A binder at this site on a tyrosine-type recombinase/integrase from Cyanophyceae has to cover exposed valines and leucines on helices while also satisfying a neighbouring loop rich in polar groups. Charges of both signs border the patch, so nonpolar cover and hydrogen bonds must be supplied side by side.

Target sequence: MVQIQHGTVAGFVEVQFTLEFSSECDRTDIVGKRNYALLRLLWGNALRRSEVVKLNVSVFDPNSKTLKILGKGKGNQEETIDLGESTVVAIVDYLNTRPNLTPDSPLFVSVDKWKPGNRLTGDGILKILNKLCKAAGITKQMSPHRIRHSAITAALDASDGNVRKVQKLSRHSKIETLMRYDDNRQRVQAEITDMLDNLV

Starting nanobody: QVQLAETGGGLVQPGGARTLSCAASESVSNAWGMGWYRQAPGKPRELVAEINIFGKINYGDSLKGRFTISRDNAANTVNLQMNNLAPEDTALYYCNALFLKGRKLIYYWGQGTQVTVSS

Structure prediction before any mutation:
């Protein structure tokens, strides 16, 4: 159950986040179901905060396991991304708690007692993450950007540094931007130099 | 445990039309998706049409315009209207439905109904 095989700072954050993820999202009520679905999207698909807040119910297709998003960069063009099975289940489980959904309904809504059902804002996402961190005793700041960074780092580790494949997940337009996540690669020169040393 | 029953198959002449109906043992309004698939002998099962709980429809390649899927919540069915049928449409047609059971998404399939297009 616990994933402790990552030896980086990102790997530590991922393990701690995974451990607290289950315990802080009480999946018996709408708030916990919403937060769990939100976190799975931020982690599993590395979504940006700005991408999440724009989602309507109509862009989610449980049959094809896809989500249509407006991507940052290339002029806010639409992209269809693939969802993992657990992410689809989490979204469906959450949406089952929502009455009177229409295609234009926001995918994620606030549970604010003054304006229930309003579109969850970017600040709303930050408040959710801060509350979950506080409840879990996590002192590091968590943000959608930090979750996205951890997911991209974990994907690079899992794919043996296959930057081209990870670019599909991260949706970076420039591969150089993604290469900043692979800072451990700066030791490649030292490895090659050591190899040449050992030949003589 | 959801049971699906297809009806409306049979022999049809080229250029003809046929409506398939899929009855469900649970409310189709609770299905997160329903669809029609077909399988010709020796070929993989392929999507014909699907409709999700929000009314979004996807059609298989080159079937849009000839085939129309609809959901009838009152009759508790999902229907496939097929027009201008050709011999290459001959196949066993299956209905499916996607339900959330517990915390798992489960596809249920019918037994299929044969559509044969021949002169």
């Amino acid at each position: 159950m616990v994933q402790i095989q990552h030896g980086t700072v990102a790997g530590f954050v991922e393990v701690q986040f995974t451990l607290e993820f289950s315990s802080e999202c009480d999946r018996t009520d709408i708030v916990g179901k919403r937060n769990y679905a939100l976190l799975r999207l931020l982690w599993g698909n590395a979504l940006r905060r700005s991408e999440v807040v724009k989602l309507n119910v109509s862009v989610f297709d449980p049959n094809s396991k896809t989500l249509k998003i407006l991507g940052k960069g290339k002029g806010n063009q639409e992209e269809t991304i693939d969802l993992g099975e657990s992410t689809v289940v989490a979204i469906v489980d959450y949406l089952n708690t929502r009455p009177n959904l229409t295609p234009d309904s926001p995918l994620f809504v606030s549970v604010d007692k003054w304006k229930p059902g309003n579109r969850l804002t970017g600040d709303g996402i930050l408040k959710i993450l801060n509350k979950l961190c506080k409840a879990a005793g996590i002192t590091k700041q968590m943000s959608p950007h930090r979750i996205r960074h951890s997911a991209i780092t974990a994907a690079l580790d899992a794919s043996d540094g296959n930057v081209r494949k990870v670019q599909k997940l991260s949706r970076h337009s420039k591969i150089e931007t993604l290469m900043r996540y692979d800072d451990n690669r700066q030791r490649v020169q030292a490895e090659i130099t050591d190899m040449l040393d050992n030949l003589v | 445990q959801v049971q699906l029953a297809e009806t409306g198959g049979g022999l049809v002449q080229p250029g003809g039309a046929r409506t398939l109906s899929c009855a469900a043992s649970e409310s189709v309004s609770n299905a997160w998706g329903m669809g029609w698939y077909r399988q010709a002998p020796g070929k993989p099962r392929e999507l014909v049409a699907e409709i999700n709980i929000f009314g979004k429809i996807n059609y298989g390649d080159s079937l849009k315009g000839r085939f129309t899927i609809s959901r009838d919540n009152a009759a508790n069915t999902v229907n496939l209207q097929m027009n201008n049928l050709a011999p290459e449409d001959t196949a066993l047609y299956y209905c499916n439905a996607l339900f959330l059971k517990g915390r798992k998404l489960i596809y249920y399939w019918g037994q299929g109904t044969q559509v044969t297009v021949s002169s």

Numbering runs sequentially along each chain, not by an antibody scheme. All structures and binding effects here were computed, not measured, and may be mistaken.

In the starting model, the binder's W32, L100 and L105 covered the helical surface around target V92. Its CDR2 met target D61, and its R103 reached target R27. Each mutant was built on the best design so far, called the template, and compared with it.

## Mutant 1: L100R

L100R made a far poorer predicted binder. The CDR3 leucine had rested against target V92 and D93, whereas the arginine mutant could not be placed reliably. Arginine might have paired with D93, but a long, charged side chain probably suited the adjacent valine badly.

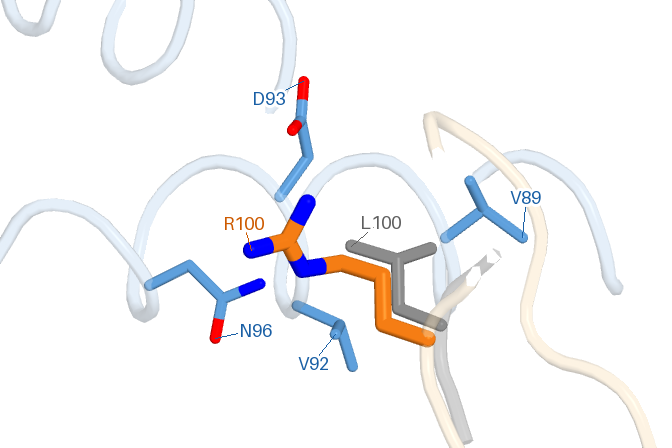
L100R overlaid on the template's pose near target V89, V92, D93 and N96, with the old side chain gray, the new one orange and target residues blue. Only one of the repeated predictions is pictured each time, with dashes for its possible hydrogen bonds; the text counts only contacts that most of the models share.

## Mutant 2: V28I and M34L

With V28I and M34L in CDR1, the design was predicted to bind worse. Binder V28 had made no consistent contact, and M34 only grazed target N63. The mutant's position was uncertain, and such sparse contacts did not explain why two conservative edits hurt.

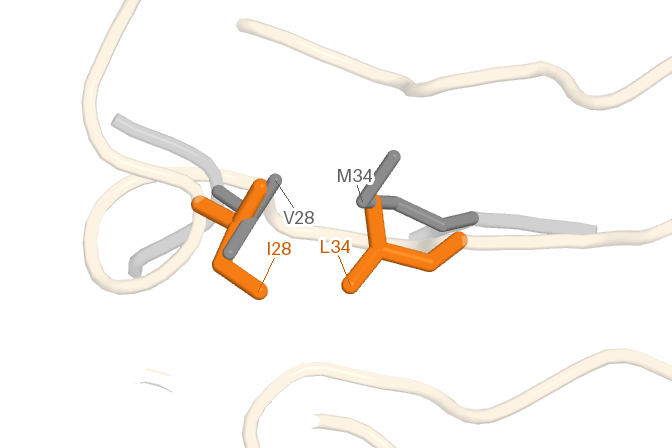
V28I and M34L, with no target residue near enough to be drawn.

## Mutant 3: R103Q and L105W

The modelled interface deteriorated sharply with R103Q and L105W. Binder R103 had hydrogen-bonded to the backbone of target R27, and L105 had covered target V88, V89 and V92. No dependable binding mode emerged. Glutamine's shorter reach or tryptophan's bulk could have been responsible.

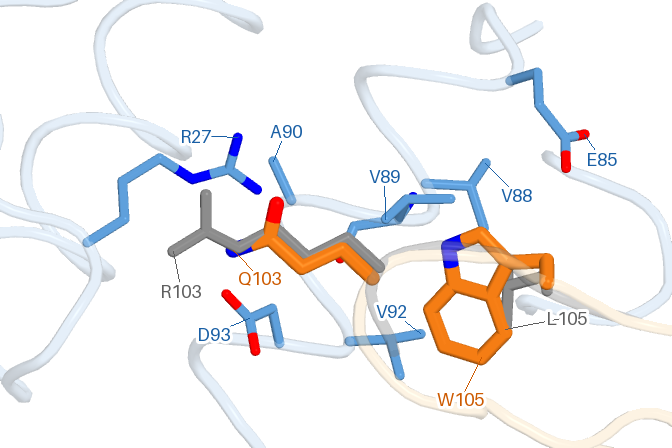
R103Q and L105W overlaid on the template's pose, near target R27, V88, V89 and V92.

## Mutant 4: N52K and L100N

Combining N52K with L100N gave a design far inferior by the score. Binder N52 had lightly brushed target F60, D61 and P62, while L100 had supplied nonpolar cover for target V92. The mutant found no clear placement. Lysine may have crowded the loop, or asparagine may have covered the valine poorly.

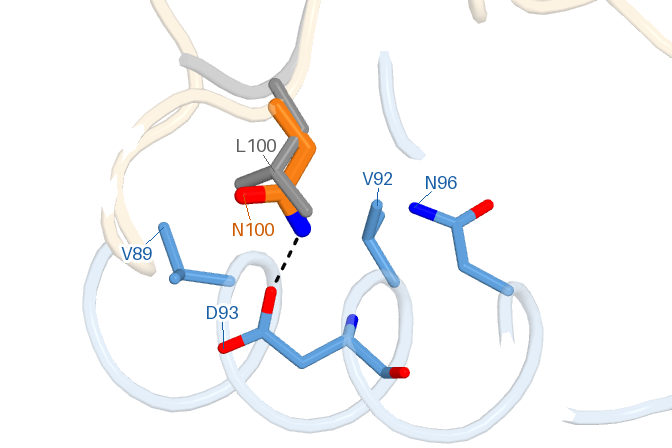
L100N beside target V89, V92, D93 and N96.

## Mutant 5: W32D and M34Y

The mutant carrying W32D and M34Y was predicted to bind much worse. Binder W32 had spanned target P62, V92, L95 and N96 and hydrogen-bonded to N96, while M34 was peripheral. The new complex could not be modelled with confidence. Trading a broad ring for a small acid was a plausible cause, though the tyrosine may have contributed.

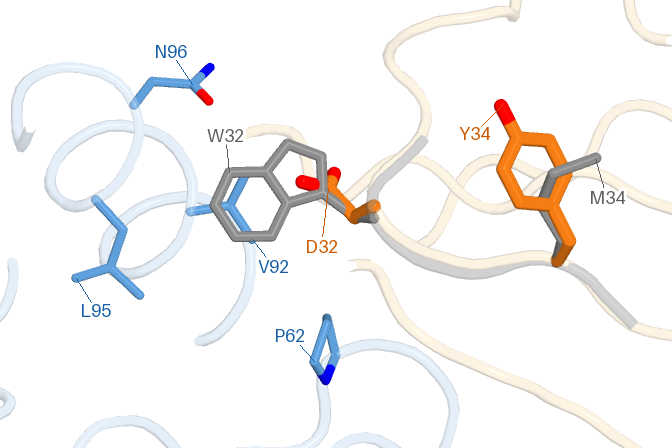
W32D and M34Y overlaid on the template's pose, near target P62, V92, L95 and N96.

## Mutant 6: Y107K

Y107K produced a far better predicted binder. The CDR3 tyrosine had hydrogen-bonded to the backbone of target N63, yet the lysine made no lasting contact. Elsewhere, binder I51 gained a backbone hydrogen bond to N63, binder N52 settled against target P62, and binder L100 lost touch with target D93. Removing the ring may have let CDR2 seat more closely on the loop. This mutant became the template.

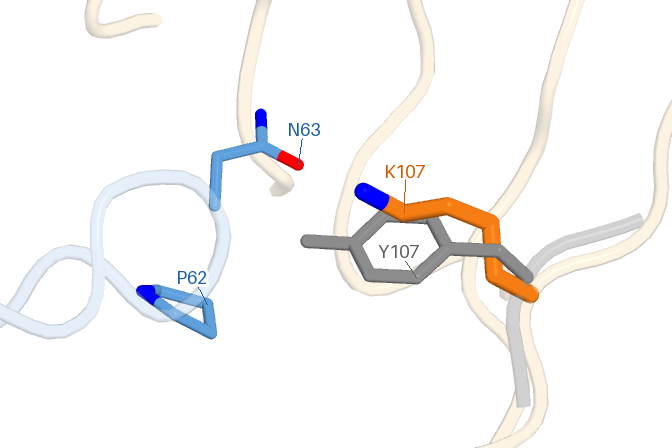
Y107K beside target P62 and N63.

## Mutant 7: M34L and K56R

The modelled interface improved with M34L and K56R. Binder L34 skimmed target N63, as methionine had. R56 kept the lysine's salt bridge to target D61 and also reached target K68, despite their like charges, while binder F54 picked up a contact with target L101. Arginine's broad guanidinium group may have fitted better, but neither edit was tested alone, and M34L had also appeared in the poorer mutant 2. Both edits joined Y107K in the template.

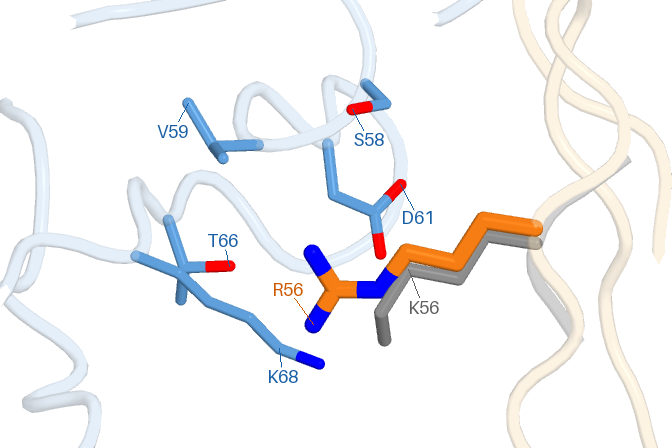
K56R near target S58, V59, D61, T66 and K68.

## Mutant 8: E50Y and R103T

E50Y together with R103T was far inferior by the score. Binder E50 had touched target N63 and lain near the acidic D61, while R103 had lain near the basic target residues R27 and K33. The edits removed both like-charge pairings, yet left no credible docking. Losing the arginine's backbone hydrogen bond, or adding tyrosine's bulk, may have outweighed any relief.

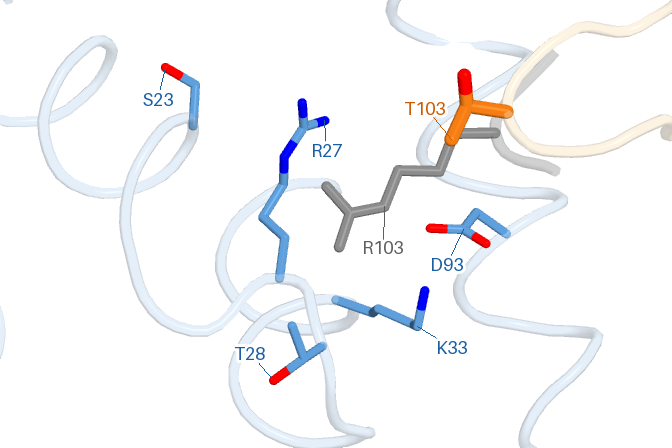
R103T near target R27, T28, K33 and D93.

## Mutant 9: G33A and L34R

After G33A and L34R, the design was a much poorer predicted binder. Both original CDR1 residues had only glancing contact with target N63, and the mutant's placement was unresolved. Lost contacts explained little here; the added bulk or charge may have disturbed the binder's own loop.

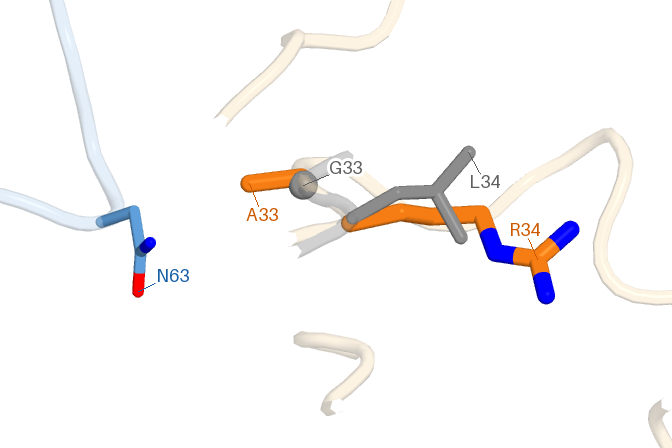
G33A and L34R near target N63.

## Mutant 10: N52I

N52I alone caused a large deterioration in the modelled interface. In the template, this CDR2 asparagine hydrogen-bonded to target D61 and lay against P62. The isoleucine mutant had no trustworthy orientation. Its branched hydrocarbon side chain could not donate that bond, suggesting that the site needed a compact polar group.

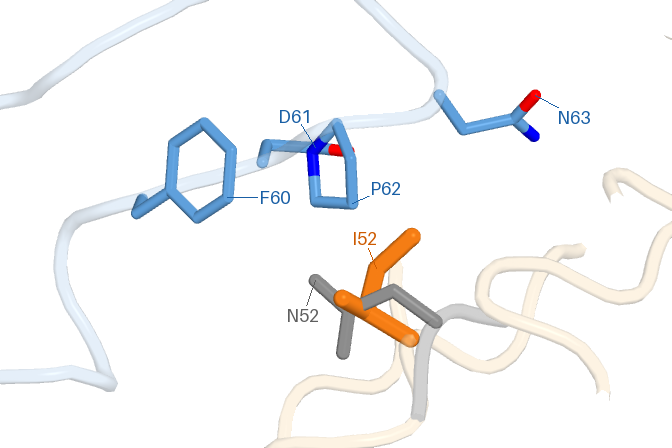
N52I beside target F60, D61, P62 and N63.

## Mutant 11: L105T

With L105T, the nanobody was predicted to bind far worse. Leucine had covered target V88, V89 and V92, and with threonine no convincing complex formed in the model. The shorter, partly polar side chain probably could not fill this nonpolar patch. Tryptophan had also fared badly here, though alongside another edit.

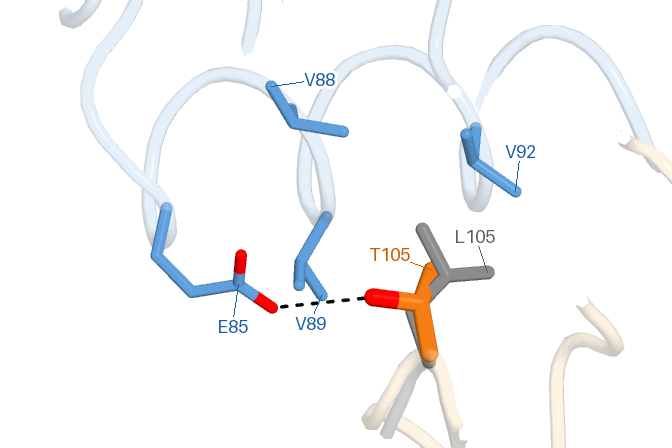
L105T beside target E85, V88, V89 and V92.

## Mutant 12: L100Y

L100Y was inferior by the score. Tyrosine kept the leucine's contacts with target V92 and N96 and added a hydrogen bond to target D93. However, binder I51 lost its bond to target N63, and binder N52 its contact with target P62. The larger ring may have shifted the binder, gaining a local bond at the expense of the CDR2 fit.

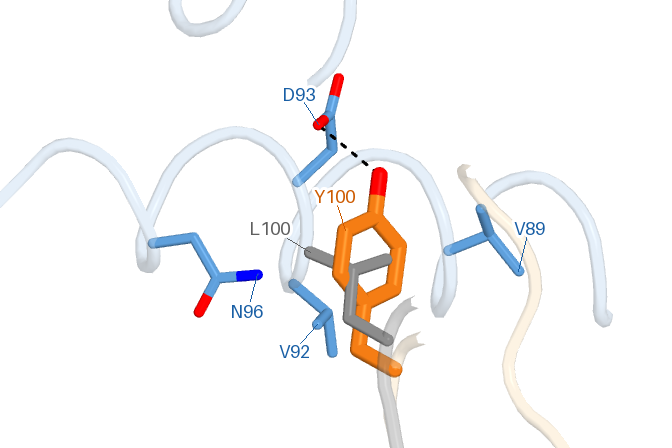
L100Y beside target V89, V92, D93 and N96.

## Mutant 13: R103W

R103W yielded a far poorer predicted binder. Tryptophan still leaned on target R27 but lost the hydrogen bond to its backbone. All three replacements of this arginine had fared badly, this one without a second edit, suggesting that its reach and hydrogen bonding outweighed repulsion from target R27 and K33.

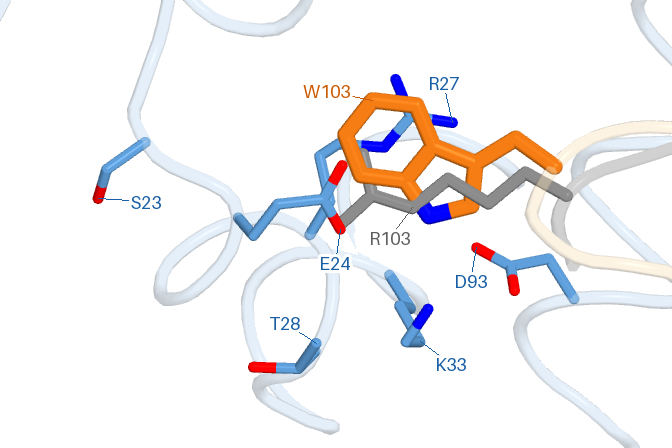
R103W near target E24, R27, T28 and K33.

## Mutant 14: N58L

The modelled interface deteriorated greatly with N58L. The CDR2 asparagine had hydrogen-bonded to target D61, whereas leucine held no regular contact. The links from binder I51 to target N63 and from binder N52 to target P62 also disappeared, so this one bond may have helped hold CDR2 against the loop.

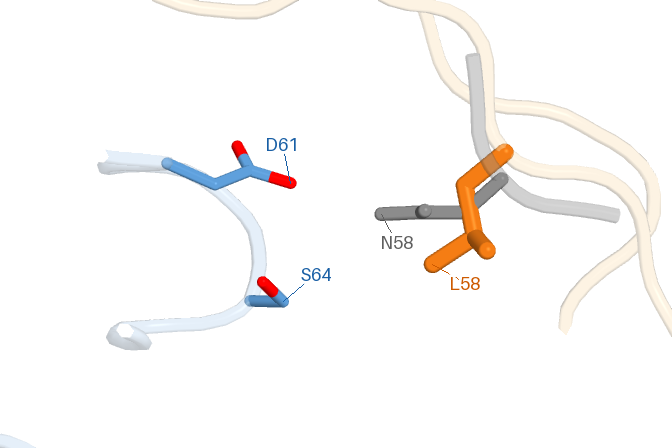
N58L near target D61 and S64.

## Mutant 15: N52P and F54I

The pair N52P and F54I was predicted to bind much worse. Binder N52 had bonded to target D61, and F54 had covered target V57, L95 and L101. The mutant could not be positioned with any certainty. Proline removed a donor and constrained the backbone, while isoleucine offered less surface than phenylalanine; either could have mattered.

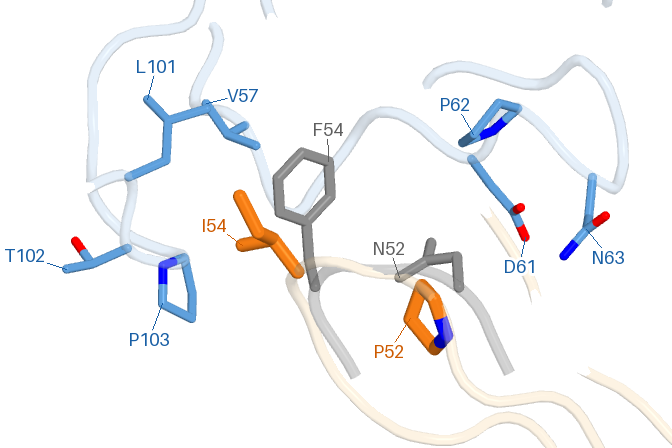
N52P and F54I near target V57, D61, P62 and L101.

## The resulting design

The best design was mutant 7, carrying M34L, K56R and Y107K. It was a far better predicted binder than the start, although its interface was modelled with only moderate confidence.

Final sequence: QVQLAETGGGLVQPGGARTLSCAASESVSNAWGLGWYRQAPGKPRELVAEINIFGRINYGDSLKGRFTISRDNAANTVNLQMNNLAPEDTALYYCNALFLKGRKLIKYWGQGTQVTVSS

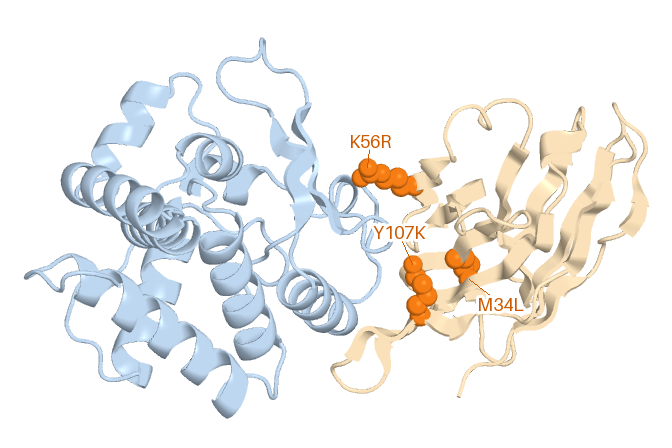
The final complex, with the target pale blue, the binder pale orange and side chains that differ from the start as orange spheres.

## What this target wants

On the nonpolar surface, the predictions favored leucine at binder positions 100 and 105, against target V88, V89 and V92. Polar or bulkier replacements fared worse. Binder W32 and F54 added aromatic cover around target L95, though neither was edited alone.

At the polar loop, the predictions favored binder N52 and N58 as hydrogen-bond donors to target D61, with a basic side chain at 56 forming a salt bridge. They also favored binder R103 reaching the backbone of target R27, and lysine over tyrosine at binder position 107.

By these predictions, the edits to avoid were those that made the D61 partners nonpolar, replaced R103 despite its like-charged neighbours, or added a local bond while loosening CDR2 from target P62 and N63.